Substitutions in a nanobody directed at ferrous iron transport protein A

The nanobody covered a mixed surface on ferrous iron transport protein A from Clostridiaceae: a largely hydrophobic patch at the amino terminus, a lysine-bearing strand with the loop and helix that follow it, and a short stretch near the carboxyl terminus.

Target sequence: MMPLSFVNSGEVVEIIKIVGNENFVKRLMEMGFNTGSQVKMVKNSDGNLIVGLGEGRIVLGRAMAGKVMVSN

Starting nanobody: QVQLQESGGGLVQPGGSLRLSCAASGDISNIFMMGWYRQAPGHQRELVAVKVSGSRPGYTESVKGRFTISRDNARKMVYLQMNSLKPEDTAVYYCNAVRLLGRSPYSPDDEYWGQGTQVTVSS

The two are predicted to dock like this:
Amino acid sequence: MMPLSFVNSGEVVEIIKIVGNENFVKRLMEMGFNTGSQVKMVKNSDGNLIVGLGEGRIVLGRAMAGKVMVSN
Amino acid sequence: QVQLQESGGGLVQPGGSLRLSCAASGDISNIFMMGWYRQAPGHQRELVAVKVSGSRPGYTESVKGRFTISRDNARKMVYLQMNSLKPEDTAVYYCNAVRLLGRSPYSPDDEYWGQGTQVTVSS
């Protein structure tokens, strides 16, 4: 288990848990970050991250991505 | 409740080393996750190193091989050993701890933050 912000570009991982307060957890669930969903790391470089969820892409701040726990 | 207090920051030359310490008060044995974040002026706060219960330590790419996180439960301490420091490591470093409140992966958690310690790497 590791934070999503540590996943290398091109890797596909599974969401295990969202760490945070009630509002943060609800926000990420509404964006599609659900337990068991696969996430593709599209771009993990300086600044924001870009991840693939289903057919869509989501831009995440680095602090937010550090709170999404994934398996490899 | 957990309270966190950082120490060990300072001014260091490039290539130097520092050891950051994070003293915890309260029951640190129930903490799911502890880590170090950093924030430089004009940048987003970023997770640098993390220790999750039952997992090996994780690091952001820019510090792999240079930084080591460790935990001393007996002393209620978390450390960040920073070697081969570079000017781009200049930031305020924050200790963070997460306590689980429930069994659901969607349950909210308690988060605890220290006040931060300044690390400056300059020639």
């Amino acid at each position: 288990m590791m934070p999503l912000s540590f996943v290398n570009s091109g890797e596909v991982v599974e969401i295990i848990k969202i760490v945070g307060n009630e509002n943060f957890v609800k926000r990420l669930m509404e964006m599609g970050f659900n337990t068991g969903s696969q996430v593709k790391m599209v771009k993990n470089s300086d600044g924001n991250l870009i991840v693939g969820l289903g057919e869509g892409r989501i831009v995440l701040g680095r602090a937010m991505a550090g709170k999404v726990m994934v398996s490899n | 409740q957990v309270q966190l207090q950082e120490s060990g920051g300072g001014l260091v030359q490039p290539g130097g080393s520092l050891r950051l310490s994070c003293a915890a008060s309260g029951d640190i044995s129930n903490i799911f996750m502890m880590g170090w974040y950093r924030q430089a002026p004009g940048h987003q706060r970023e997770l640098v190193a993390v220790k999750v219960s039952g997992s090996r330590p994780g690091y952001t790419e820019s510090v792999k091989g240079r930084f080591t996180i460790s935990r001393d439960n007996a002393r209620k301490m978390v450390y960040l050993q920073m070697n081969s420091l570079k000017p781009e490591d200049t930031a305020v470093y924050y200790c963070n701890a997460v306590r689980l409140l429930g069994r659901s992966p969607y349950s909210p958690d308690d988060e605890y933050w220290g006040q931060g310690t300044q690390v400056t790497v300059s020639s």

Every structure and outcome here was computed by a predictive model, and none was measured in the laboratory. Residues are numbered sequentially along each chain, without an antibody numbering scheme. All substitutions were made in the nanobody, and each design was built from and compared with the best design so far.

1. V52L+S104N altered two peripheral residues: Val52 in CDR2 grazed target Met1 and Met69, and Ser104 in CDR3 grazed target Lys17. The pair was predicted to be strongly deleterious, and no reliable complex could be modelled. The larger side chains may have lacked room, but neither could be blamed individually.

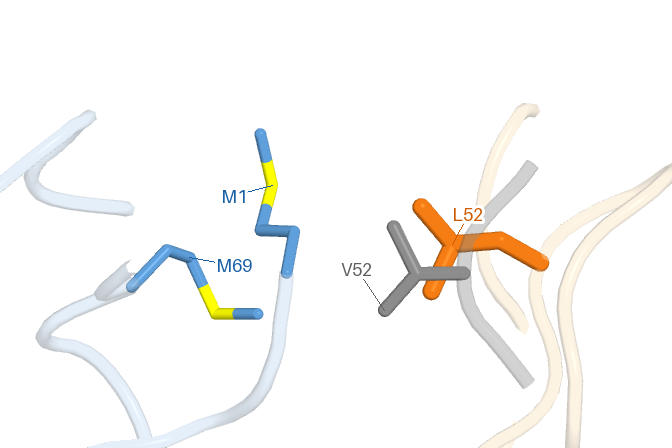
V52L overlaid on the earlier pose, with the old side chain gray, the new one orange, and target Met1 and Met69 blue. Here and below, any dashes link polar atoms that lie close in one sampled model; some don't hold up in repeat predictions, and the text doesn't count them.

2. G58S added a side chain to a CDR2 glycine that had scarcely reached target Phe6. It was predicted to stabilize the complex and was carried forward. Ser58 rested against the Phe6 ring, probably filling a small gap, and may also have restrained the backbone.

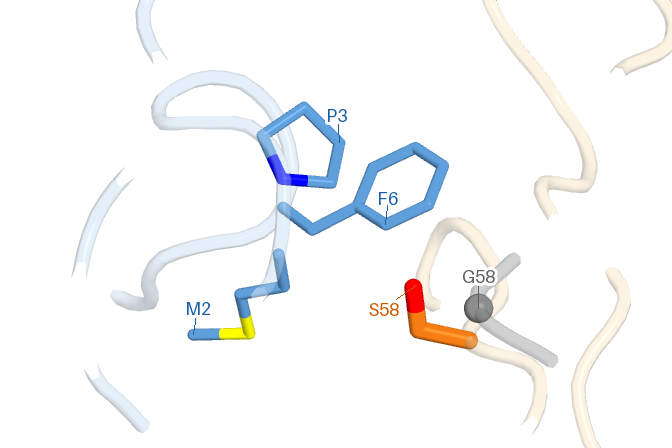
G58S beside target Met2, Pro3 and Phe6.

3. V52S+L100E changed Val52, at the fringe of target Met1 and Met69, and Leu100 in CDR3, which lay against target Lys17. The prediction was a severe destabilization, with no dependable binding mode. Glutamate can pair with lysine, but here it may have removed useful contact with the lysine's hydrocarbon stem. The loss of Val52 could equally have been responsible.

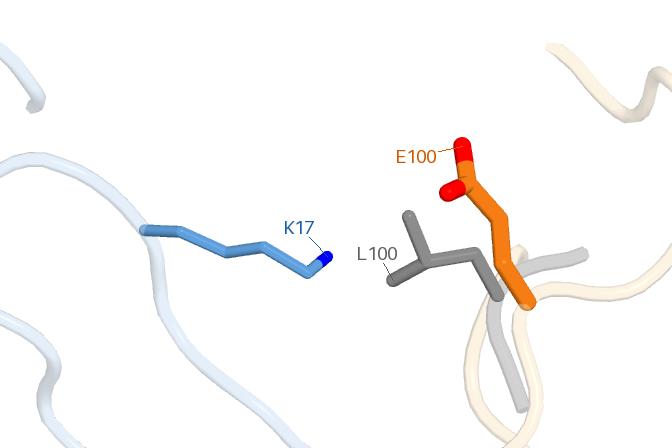
L100E overlaid on the earlier pose, near target Lys17.

4. V98Y enlarged a CDR3 valine that touched target Val19. The substitution was predicted to be neutral and was not retained. Tyrosine kept the Val19 contact, suggesting room for a ring, while nanobody Phe32 left target Met1 and nanobody Gln44 lost its hydrogen bonds to target Asn48 and Arg62.

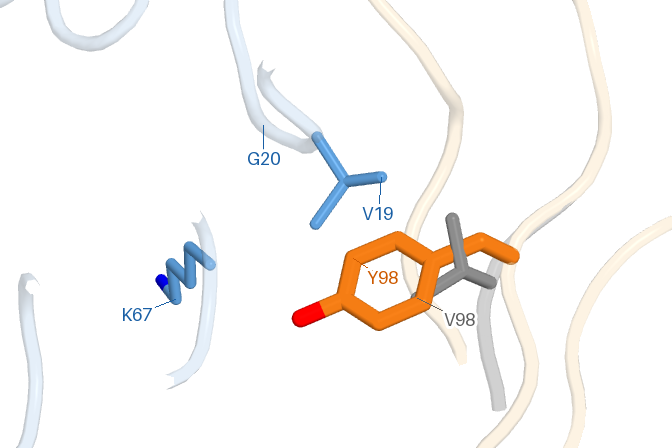
V98Y with target Val19, Gly20 and Lys67.

5. F32M+P108L replaced Phe32 in CDR1, which contacted target Met1 and Lys17, and Pro108 in CDR3, which contacted target Asn21 and Glu22. Together they were predicted to be highly deleterious, leaving the nanobody's placement uncertain. Loss of either the flat aromatic surface or the proline's rigidity might explain this.

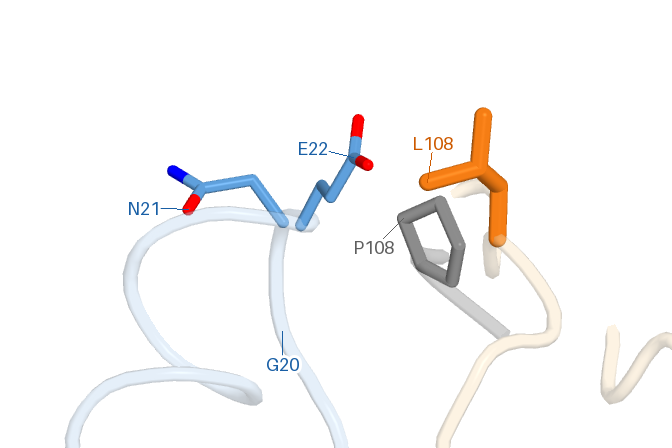
P108L beside target Gly20, Asn21 and Glu22.

6. S58Y put an aromatic ring where serine met target Phe6. This was predicted to destabilize the complex greatly, and no credible arrangement emerged. Although two rings can stack favorably, the space that accepted serine was probably too tight for tyrosine.

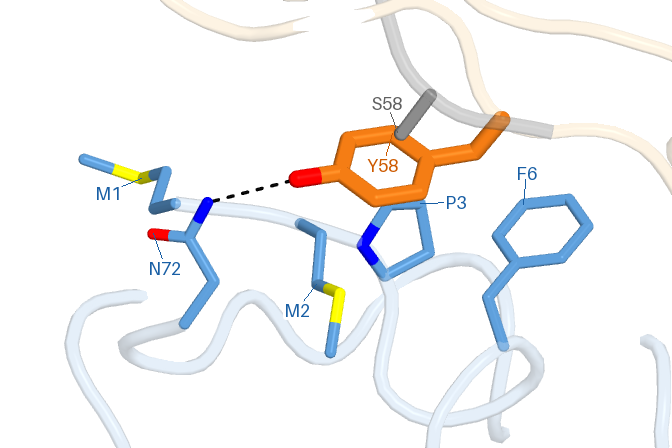
S58Y among target Met1, Met2, Pro3 and Phe6.

7. S58V+P105E changed the same serine beside target Phe6, along with Pro105 in CDR3, which sat against target Lys17 and Thr35. A strongly deleterious effect was predicted, without a trustworthy structure. Branching at position 58 may have caused crowding, or glutamate may have disturbed a loop shaped by proline.

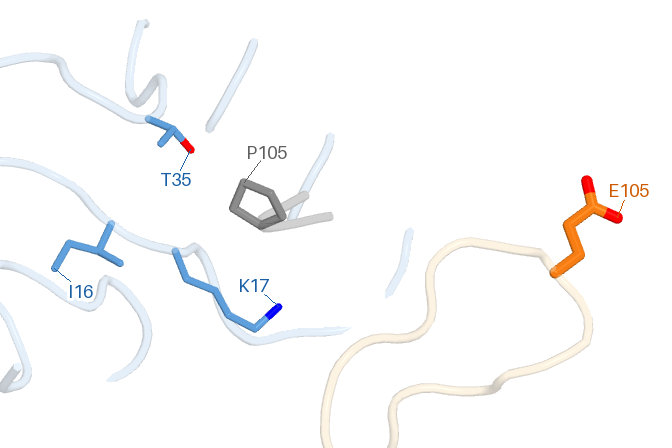
P105E overlaid on the earlier pose, near target Ile16, Lys17 and Thr35.

8. D109V removed a CDR3 aspartate that formed a salt bridge with target Lys17 and bonded to the backbone of target Gly20 through both its side chain and main chain. The change was predicted to be neutral and was set aside. Valine kept the main-chain hydrogen bond and packed against target Val19 and Gly20, which apparently offset the lost polar interactions.

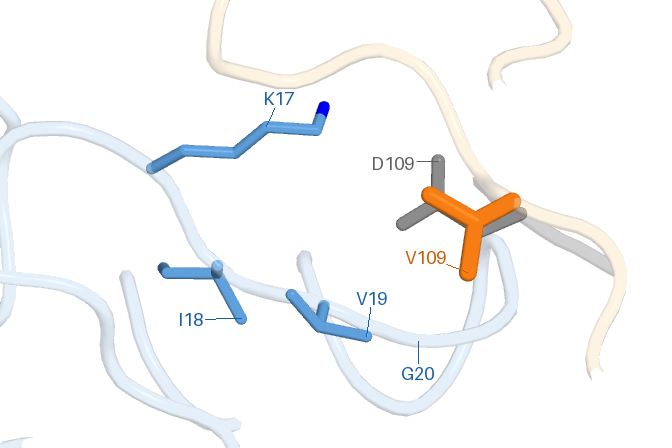
D109V with target Lys17, Val19 and Gly20.

9. Y59S+V98Y shortened Tyr59 in CDR2, which only brushed target Phe6, and again enlarged Val98 beside target Val19. The combination was predicted to be beneficial and became the best design so far. Both positions kept their partners, while nanobody Gln44 and Glu46 lost their contacts around target Arg62. Because V98Y alone had been neutral, Y59S presumably contributed, by itself or together with Tyr98, but the contacts did not show how.

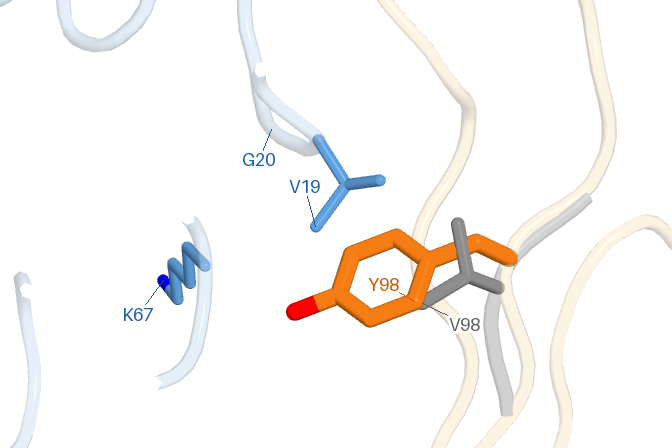
V98Y near target Val19, Gly20 and Lys67.

10. S58F+Y98E altered the residues facing target Phe6 and Val19, respectively. The complex was predicted to be sharply destabilized and could not be modelled with confidence. Phenylalanine probably crowded position 58, as proposed for tyrosine, and a carboxylate would be a poor partner for the target's valine.

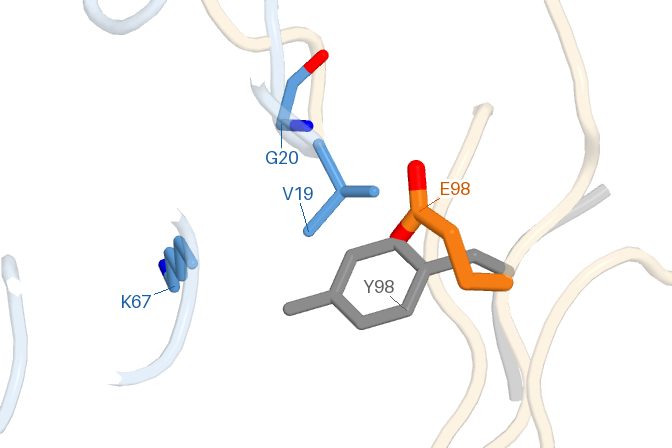
Y98E overlaid on the earlier pose, near target Val19, Gly20 and Lys67.

11. Y98L+D109R exchanged the tyrosine on target Val19 and the aspartate bonded to target Lys17 and Gly20. This pair was predicted to be severely deleterious, with no well-defined interface. Repulsion between arginine and Lys17 was a plausible cause, although the leucine's share remained unknown.

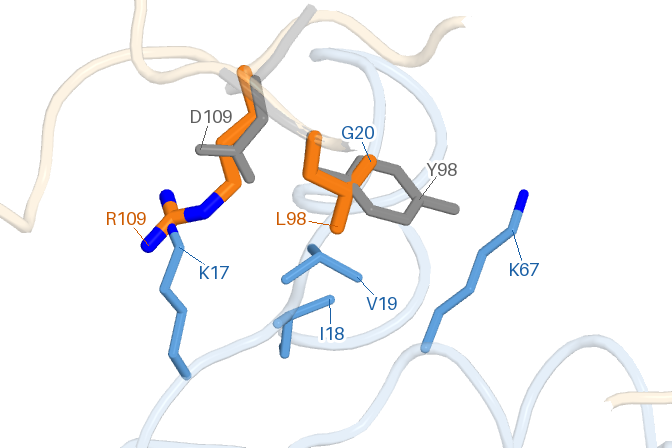
Y98L+D109R overlaid on the earlier pose, with target Lys17, Val19, Gly20 and Lys67.

12. D109G deleted the side chain that engaged target Lys17 and Gly20. It was predicted to destabilize the complex. Glycine retained only the main-chain bond to Gly20, and neighboring contacts rearranged, with nanobody Tyr98 reaching that same residue. Unlike valine, glycine offered no packing in exchange for the polar interactions, and it may have loosened the loop.

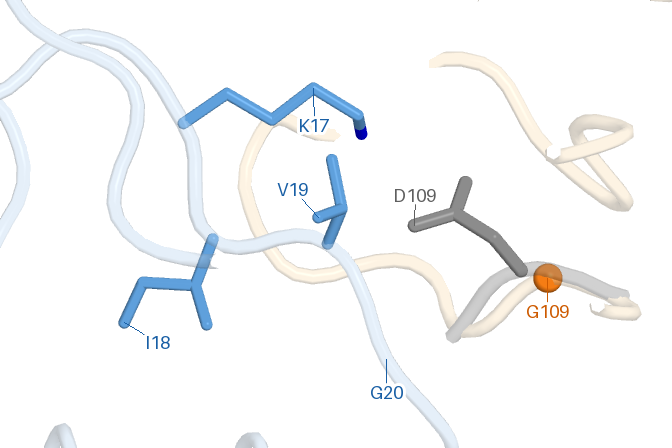
D109G beside target Lys17, Val19 and Gly20.

13. S55V replaced a CDR2 serine that touched target Met1 and hydrogen-bonded to its backbone. The predicted effect was strongly deleterious. Valine hardly reached Met1, and nanobody Val50 lost contact with target Phe6, although the framework contacts around target Arg62 returned. The missing hydroxyl may have mattered, or a branched residue may have suited this turn poorly.

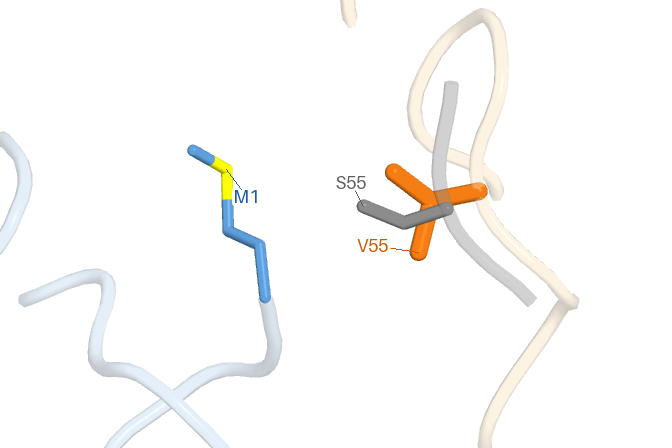
S55V next to target Met1.

14. P105D+P108L removed both CDR3 prolines, the first lying against target Lys17 and Thr35 and the second against target Asn21 and Glu22. A large destabilization was predicted. Asp105 made only glancing contacts, Leu108 kept Glu22 alone, and nanobody Tyr106 lost its hydrogen bond to the Thr35 backbone. One or both prolines probably held the loop in a shape that matched the target.

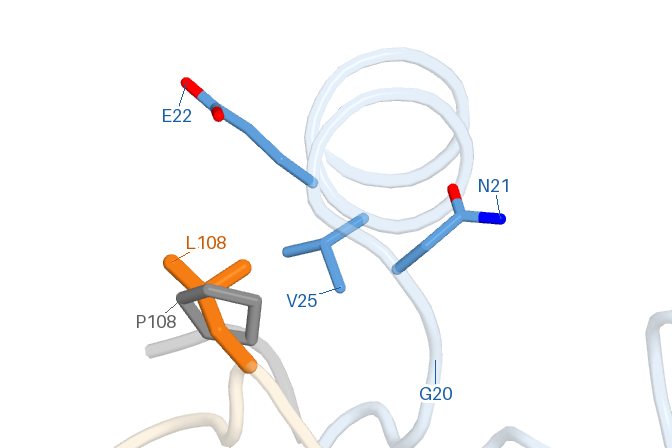
P108L with target Asn21, Glu22 and Val25.

15. Y106A truncated a CDR3 tyrosine that lay across target Met29, Asn34 and Thr35 and bonded to the Thr35 backbone. The substitution was predicted to be deleterious. Alanine merely grazed target Val25, suggesting that this site needed the tyrosine's reach, for packing, hydrogen bonding or both.

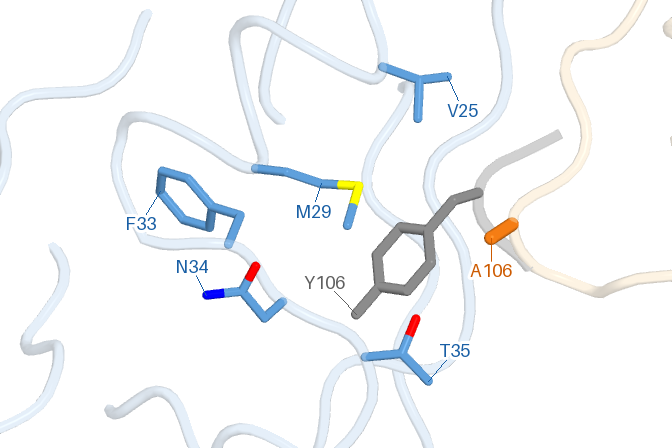
Y106A among target Val25, Met29, Asn34 and Thr35.

16. D109T placed an uncharged, branched residue where aspartate engaged target Lys17 and Gly20. It was predicted to stabilize the complex and was kept. Threonine gave up the salt bridge but preserved both hydrogen bonds to Gly20 and packed against target Val19, while nanobody Leu100 and Pro105 gained interactions with Lys17. It seemed to combine the advantages of valine and aspartate, offering a methyl group for packing and a hydroxyl for bonding.

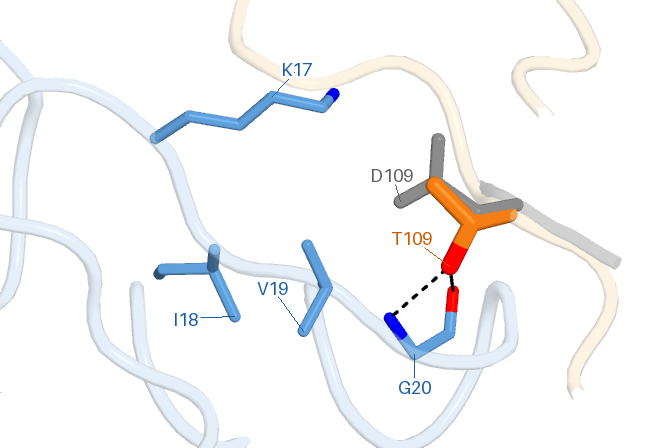
D109T with target Lys17, Val19 and Gly20.

17. M33F exchanged a CDR1 methionine that rested on target Met69. The prediction was deleterious. Phenylalanine still touched Met69, and nanobody Ser55 gained a hydrogen bond to target Met1, so the contacts did not explain the result. A flexible chain may simply have fitted better than a rigid ring.

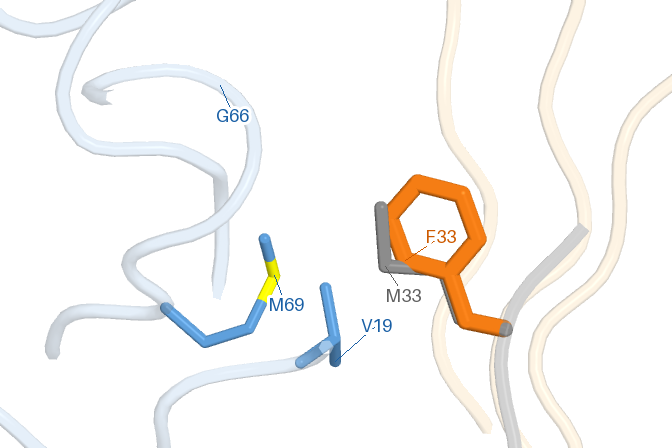
M33F near target Val19, Gly66 and Met69.

18. S58Q+Y98V lengthened the serine on target Phe6 and restored the original valine opposite target Val19. The pair was predicted to destabilize the complex. Gln58 bonded to the target Met1 backbone and touched Met2 and Phe6. Val98 still met Val19, but nanobody Phe32 and Thr109 no longer did. The added contacts at one site may have come at the expense of fit at the other, though the two substitutions were not separated.

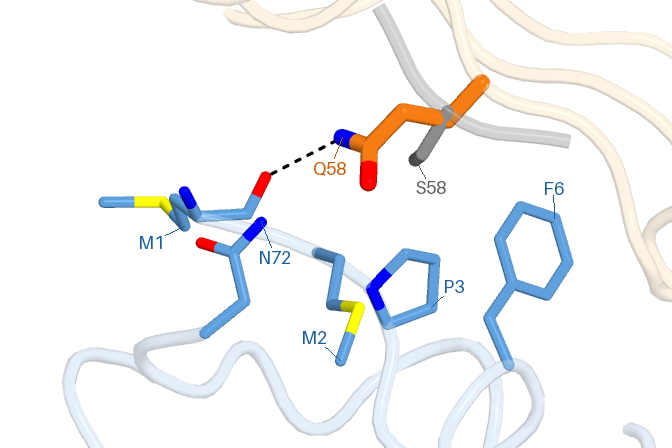
S58Q beside target Met1, Met2, Pro3 and Phe6.

Design 16, carrying G58S+Y59S+V98Y+D109T, was the best overall. Its complex was confidently modelled and was predicted to be much more favorable than that of the starting nanobody.

Final nanobody: QVQLQESGGGLVQPGGSLRLSCAASGDISNIFMMGWYRQAPGHQRELVAVKVSGSRPSSTESVKGRFTISRDNARKMVYLQMNSLKPEDTAVYYCNAYRLLGRSPYSPTDEYWGQGTQVTVSS

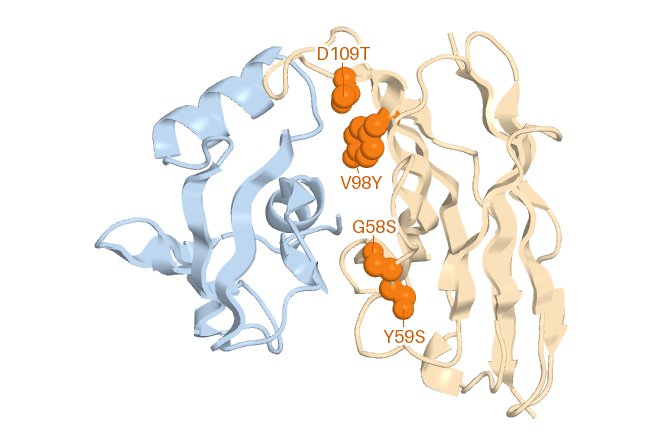
The final complex, with the target pale blue, the nanobody pale orange, and the side chains introduced by G58S+Y59S+V98Y+D109T as orange spheres.

The predictions favored a binder whose CDR3 followed target Lys17 through Glu22 and extended to Met29 and Thr35. In that loop they preferred tyrosine at 106, retention of the flanking prolines, and threonine at 109, where packing combined with hydrogen bonding served better than a salt bridge. Position 98 accepted valine or tyrosine against target Val19. Around the target's amino terminus, where framework Leu47 and Thr60 and CDR2 Val50 met Phe6, they favored small serines at nanobody positions 55 and 58, and serine at 59 in the company of Tyr98. Methionine at 33 was preferred opposite target Met69.

The changes to avoid were aromatic rings at 33 or 58, valine at 55, and removal of the side chain at 106 or 109. New charges in CDR3 and replacement of Phe32, Val52 or the CDR3 prolines were also disfavored, although that evidence came only from paired substitutions.